# Minibinder variants against a DUF3870 domain-containing protein

The target is a DUF3870 domain-containing protein from Bacillota.

Target sequence: MYNKNTVYVIGHGKTSNDNAITERFKIFFIGFIIDTETDEIVDIGCSTTIPTTEEFIAGIFVGRKFDKFYEDIEQEVIRRYFGSSQKAIVVAYKDALKKYQEVKEKYY

Starting binder: SLSLEELDALEERILDRLVEEQEAIVSVLFMRLFGTEDPEIKRAIRARTAAVTMRYQGKYDRVLEIFAALRQ

Here is the predicted structure of the unmutated complex.
């Protein structure tokens, strides 16, 4: 499925509900498979309990470049994902991107 | 006799440690998910990921409950 040029990185984002009667801590993880020759996102996995949610999130990310932060990826999440993990997805994206940049610097 | 600031710091450290634990487990599950093309194995891995997610949510909720009580 994945060629020898791919690497795996994982990012996480945490959220809390500031205005709820009961505050709740939530954490969201996204694992990314990235082709290091093209910087293309090949596949993702996420810590959702609903398979359709994972497919929807993959549709925003798969095929996009991972060489830098892309505002239009963030805007697609904000515009299209109205679940409680919306902000956590964006934070996880940034976290995984930082890890990928470190991998690229160190090994590639 | 911890101050409110000290309670906040301790709560954050405990939550951060739990996040590190969950990340380690989830990362292994994602590596296995990406390492197979068998749809039955993928389905099982996704079910385990969901179970881990729910188990850790319970741990986070419990920590928040304990620290809310300590602040009273």
């Amino acid at each position: 499925m994945y060629n020898k040029n791919t690497v795996y990185v994982i990012g996480h984002g945490k959220t809390s509900n500031d205005n709820a009667i009961t505050e709740r801590f939530k954490i969201f993880f996204i694992g990314f498979i990235i082709d290091t020759e093209t910087d293309e996102i090949v596949d993702i996995g996420c810590s959702t309990t609903i398979p359709t949610t994972e497919e929807f999130i993959a549709g925003i990310f798969v095929g996009r470049k991972f060489d830098k932060f892309y505002e239009d990826i963030e805007q697609e999440v904000i515009r299209r994902y109205f679940g409680s993990s919306q902000k956590a997805i964006v934070v996880a994206y940034k976290d995984a991107l930082k890890k990928y940049q470190e991998v690229k610097e160190k090994y590639y | 006799s911890l101050s409110l600031e000290e309670l906040d710091a301790l709560e954050e450290r405990i939550l951060d440690r739990l996040v590190e634990e969950q990340e380690a487990i989830v990362s292994v599950l994602f590596m296995r998910l990406f390492g197979t093309e068998d749809p039955e194995i993928k389905r099982a891995i996704r079910a385990r990921t969901a179970a881990v997610t729910m188990r850790y949510q319970g741990k986070y909720d419990r920590v928040l409950e304990i620290f809310a009580a300590l602040r009273q």

All structures and binding effects described here are computed predictions, not measurements.

## Contacts along the two binder helices

Variant 1 makes Met31→Arg in binder helix 1, where methionine rests against target Tyr8. Predicted binding moves downward, so the starting sequence remains the working design. Arginine still lies against Tyr8, and the contacts alone do not explain the loss.

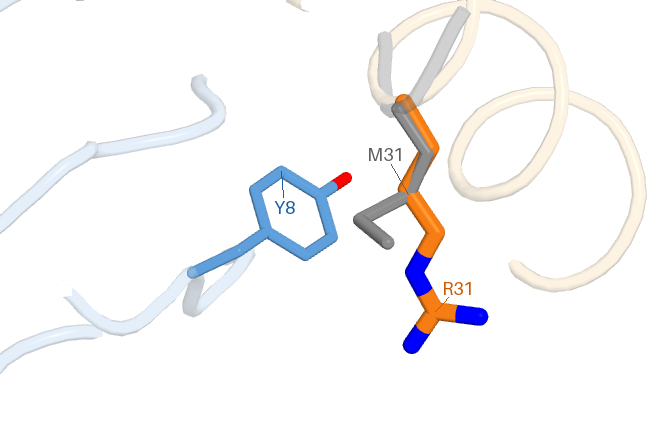
Met31→Arg beside target Tyr8, with the old side chain gray, the new one orange and the target residue blue. Each close-up shows one of several predicted models, with close polar atoms joined by dashes; the description keeps to bonds found in a majority of the models.

Variant 2 is Glu23→Asn + Asp61→Leu. Binder Glu23 touches target Ile10 and Phe29, while Asp61 forms a salt bridge with target Arg24. With both mutations in the binder, predicted affinity falls. Asn23 keeps only Phe29, Leu61 shifts to target Ile21 and Thr22, and binder Ser27 loses target Tyr8. The lost polar interactions may outweigh the new packing.

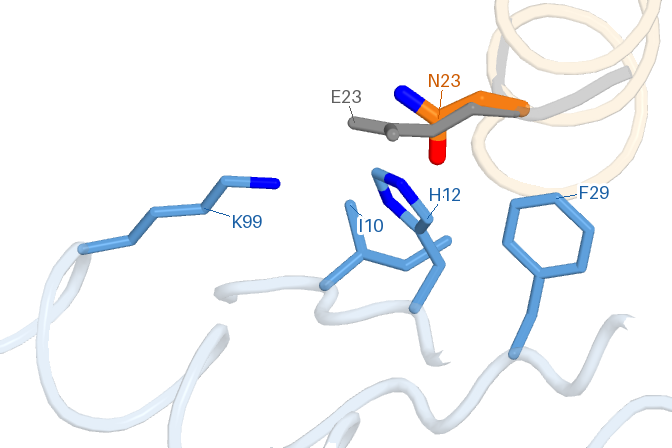
Glu23→Asn with target Ile10, His12, Phe29 and Lys99.

Variant 3, Thr49→Ile, changes a helix 2 residue lying against target Ser47. Taken on its own, it appears binding-neutral in the model and is not kept. Isoleucine touches the same serine, suggesting that the threonine hydroxyl matters little.

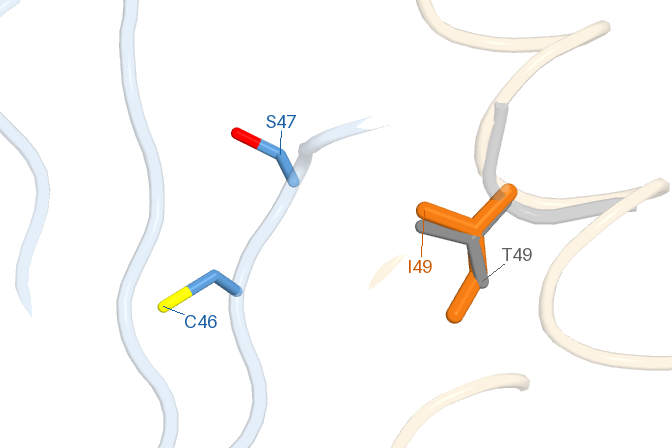
Thr49→Ile with target Cys46 and Ser47.

Variant 4, Asp61→Trp, replaces the salt-bridge partner of target Arg24. Predicted affinity is essentially unaltered, and Asp61 stays. Tryptophan settles against target Thr22, so either this packing compensates or the bridge contributes little.

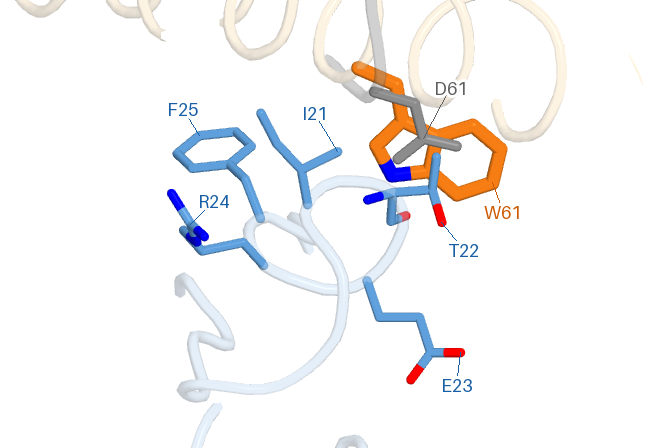
Asp61→Trp beside the target loop from Ile21 to Phe25.

## Around target Phe29 and Phe25

Variant 5 is Phe30→Tyr. The binder's phenylalanine nestles among target Tyr8, Ile10, Phe29, Ile30, Gly31, Gly45 and Cys46. Relative to the working design, predicted affinity is sharply lowered. No reliable bound arrangement emerges. The target's glycines plausibly leave a hollow that fits the ring but cannot accommodate an added hydroxyl.

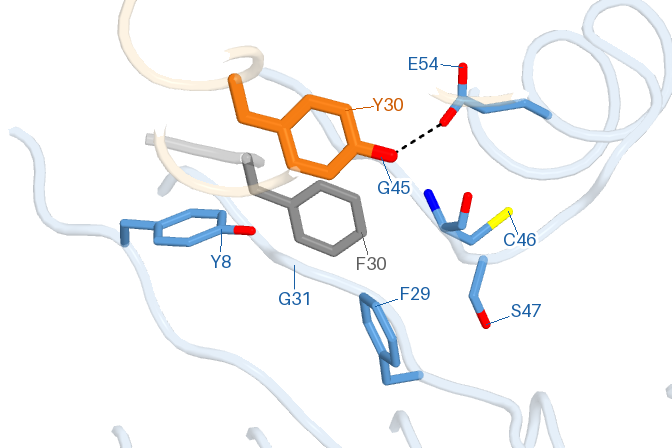
Phe30→Tyr with target Tyr8, Phe29, Gly31, Gly45 and Cys46.

Variant 6, Val26→Met, lengthens a side chain touching target Phe29. With this mutation, recognition of the target is expected to improve, and Met26 enters the working design. Methionine keeps Phe29 and also reaches target Ser47, probably filling space that the short, branched valine leaves open.

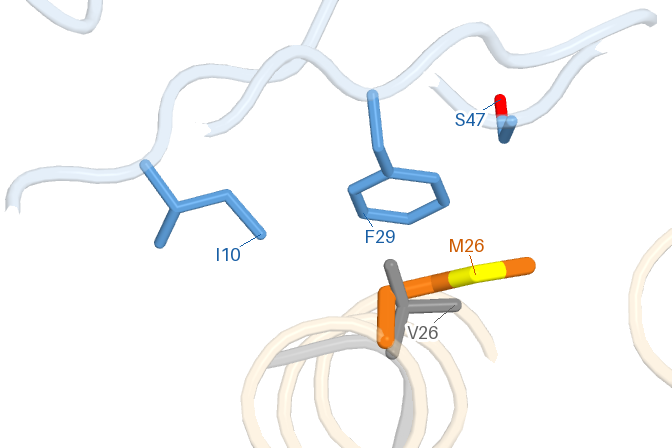
Val26→Met with target Ile10, Phe29 and Ser47.

Variant 7 is Ser27→Phe + Phe30→Ser + Met31→Ile. Binder Ser27 hydrogen-bonds to target Tyr8, Met31 leans on that ring, and Phe30 covers the target's strands. Predicted binding moves steeply downward. Phe27 touches Tyr8 and Ser30 takes over the hydrogen bond, while Ile31 only grazes the ring. Losing Phe30's broad packing is a likely cause, though the mutations are not separated.

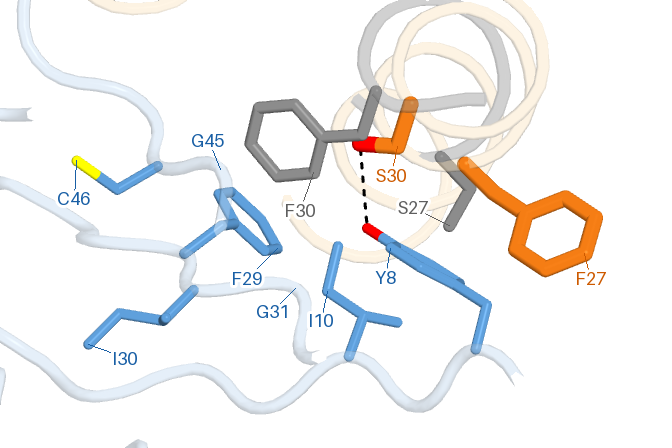
Phe30→Ser and Ser27→Phe with target Tyr8, Ile10, Phe29, Gly31 and Gly45.

Variant 8 is Met31→Phe + Gln57→Val + Tyr60→Glu. Met31 touches target Tyr8, Gln57 hydrogen-bonds to the backbone of target Phe25, and Tyr60 lies against target Phe25 and Ile27. When these go into the binder, predicted affinity falls a long way. Phe31 retains Tyr8, Val57 trades the hydrogen bond for contact with target Lys26, and Glu60 keeps only Phe25. Binder Glu23 and Ser27 also lose hydrogen bonds, and Glu23 sits near the like-charged target Asp95. Several penalties probably add up.

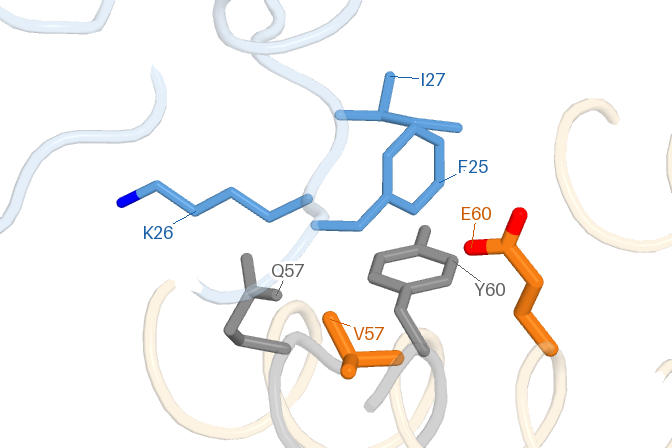
Gln57→Val and Tyr60→Glu with target Phe25, Lys26 and Ile27.

## Around target Tyr8 and Glu54

Variant 9, Ser27→Asp + Met31→Arg, changes two neighbors of target Tyr8, the serine hydrogen-bonded to it. Together they appear to favor binding in the model, and both join the working design. The Tyr8 interactions persist, while binder Phe34 gains packing with target Gly31, and binder Glu37 with target Met1. Arg31 was unfavorable in the starting sequence, so context matters. Asp27, one helical turn away, may position the arginine and offset its charge.

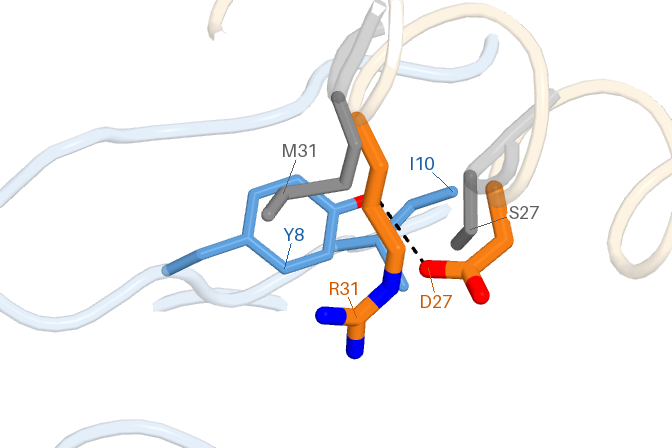
Ser27→Asp + Met31→Arg with target Tyr8 and Ile10.

Variant 10 is Arg31→Tyr + Arg46→Tyr. Arg31 rests on target Tyr8, and Arg46 forms a salt bridge with target Glu54. Predicted affinity is severely compromised. Tyr31 finds no lasting contact, while Tyr46 touches target Pro51 and hydrogen-bonds to Glu54. A neutral hydrogen bond may substitute poorly for the charge pair, although either mutation could contribute.

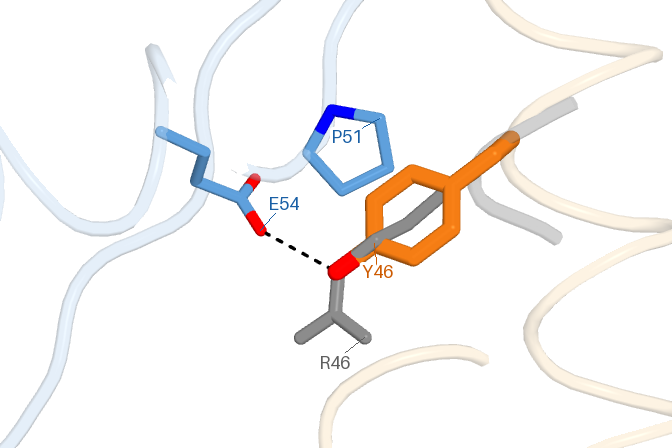
Arg46→Tyr with target Pro51 and Glu54.

Variant 11 is Met26→Arg + Phe34→Leu. Met26 spans target Phe29 and Ser47, and Phe34 sits among target Tyr2, Tyr8, Gly31, Ile33 and Asp43 through Gly45. Compared with the working design, modelled affinity is greatly lowered. The binder cannot be placed with confidence. Burying a charge at 26 and shrinking the side chain at 34 are both plausible causes.

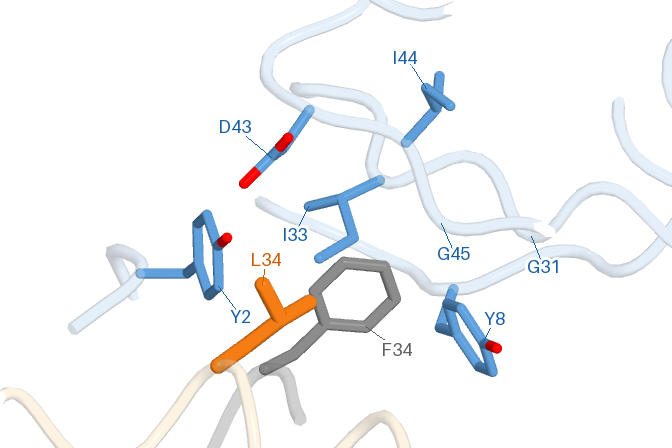
Phe34→Leu with target Tyr2, Tyr8, Gly31, Ile33 and Asp43 through Gly45.

Variant 12, Arg46→Met, changes only the partner of target Glu54. With it, recognition is predicted to deteriorate markedly. Methionine touches target Pro51 but forms no salt bridge. Together with the tyrosine variant, this suggests that position 46 needs positive charge more than packing.

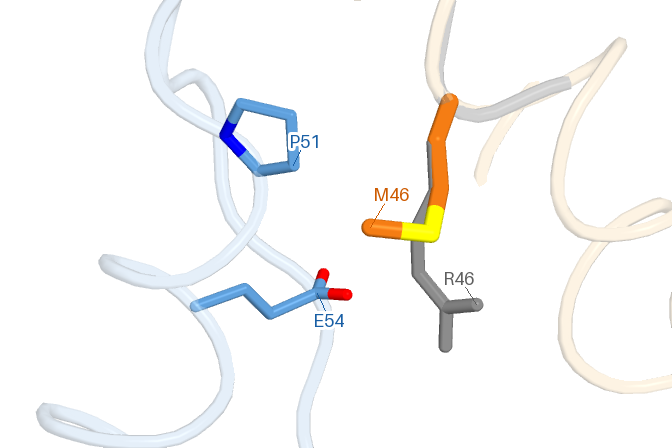
Arg46→Met with target Pro51 and Glu54.

## The target's strand face and flanking loops

Variant 13 is Glu23→Trp + Ile45→Val + Leu64→Trp. Binder Glu23 now hydrogen-bonds to target His12, touches target Phe29 and pairs with target Lys99. Ile45 has no stable target contact, and Leu64 lies against target Arg24 and Phe25. Predicted binding moves upward, and all three mutations enter the working design.

Trp23 covers target Ile10, His12 and Phe29. Trp64 keeps the leucine's partners and adds a hydrogen bond to the backbone of the target's own Glu23. Binder Glu11 also engages target Asn17 and Phe25, while Val45 stays out of contact. The broad indole rings probably repay the lost polar interactions at 23, but no single mutation can be credited.

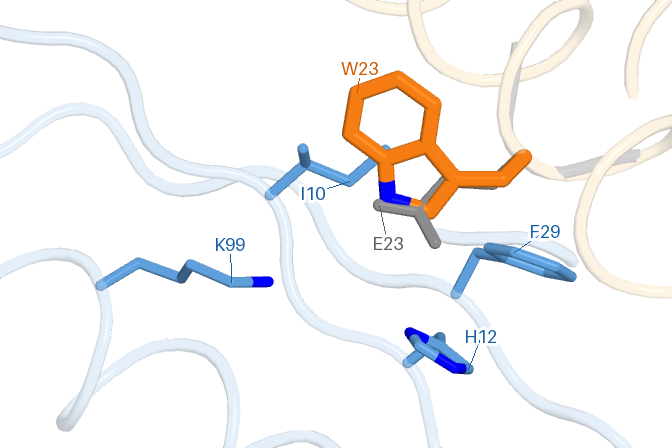
Glu23→Trp with target Ile10, His12, Phe29 and Lys99.

Variant 14 is Phe30→Met + Gly35→Ala. Phe30 lies over the target's strands, and Gly35 just brushes target Met1. As a pair, the mutations appear to disfavor binding in the model. Met30 keeps most of the ring's partners but loses target Ile10, Ala35 still only brushes Met1, and binder Glu11 loses its loop contacts. A flexible chain may fill this hollow less well than a flat ring.

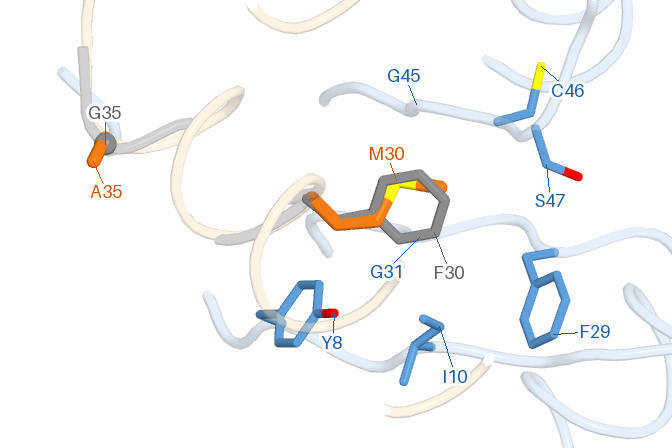
Phe30→Met + Gly35→Ala with target Tyr8, Ile10, Phe29, Gly31 and Gly45.

Variant 15 is Asp27→Ser + Glu37→Gly + Trp64→Leu. The old residues hydrogen-bond, respectively, to target Tyr8 and the backbones of target Met1 and Glu23. With these mutations in place, predicted affinity drops steeply. Ser27 only skims the target, Gly37 has no steady partner, and Leu64 touches just target Phe25. Losing these hydrogen bonds together probably loosens both ends of the interface.

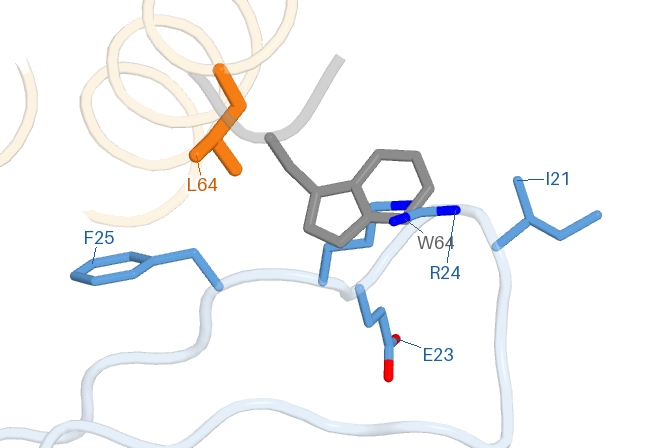
Trp64→Leu with target Ile21, Glu23, Arg24 and Phe25.

Variant 16 is Phe34→Leu + Gln57→Phe + Trp64→Leu. Phe34 fills the patch around target Tyr2 and Ile33, while Gln57 and Trp64 hydrogen-bond to the target backbone at Phe25 and Glu23. In combination, the mutations appear to disfavor predicted binding strongly, and none is kept. No trustworthy complex is available to inspect. Leu34 also appears in variant 11, which makes it a suspect, but it is never tested alone.

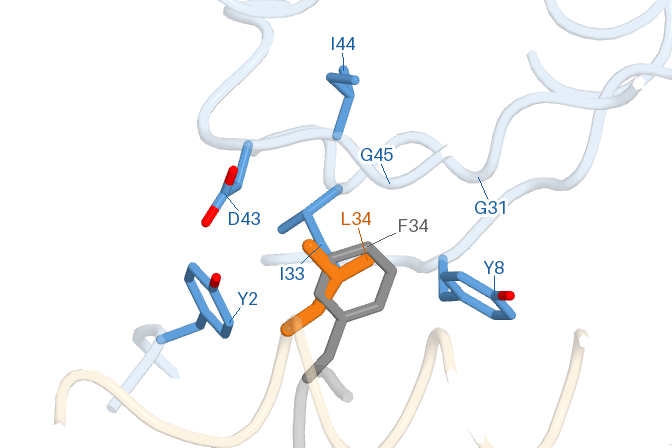
Phe34→Leu among target Tyr2, Tyr8, Gly31, Ile33 and Asp43 through Gly45.

## The whole interface

The best design is variant 13, predicted to bind far better than the start. It carries Glu23→Trp + Val26→Met + Ser27→Asp + Met31→Arg + Ile45→Val + Leu64→Trp.

Final binder: SLSLEELDALEERILDRLVEEQWAIMDVLFRRLFGTEDPEIKRAVRARTAAVTMRYQGKYDRVWEIFAALRQ

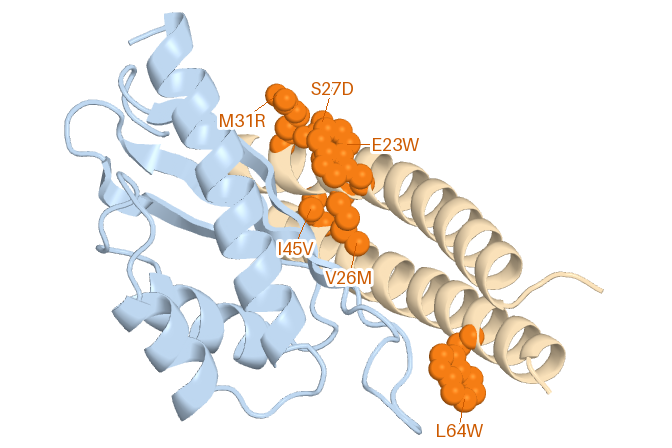
The final complex, with the target pale blue, the binder pale orange and side chains that differ from the start as orange spheres.

The predictions favor large nonpolar side chains along binder helix 1, facing the target's strands: phenylalanine at 30 and 34, methionine at 26 and, as part of a combined change, tryptophan at 23. Beside target Tyr8, they favor binder Asp27 and Arg31 together.

Around this core, they favor binder Arg46 paired with target Glu54, and side chains that hydrogen-bond to the target's loop backbone: Glu37, Gln57 and Trp64, each supported only by combined mutations. Binder positions 49 and 61 tolerate the single replacements tried.

The predictions argue against adding a hydroxyl at binder position 30, removing the charge at 46, or introducing Arg31 by itself. They also disfavor the combinations that remove the ring at 30 or 34 or give up the backbone hydrogen bonds.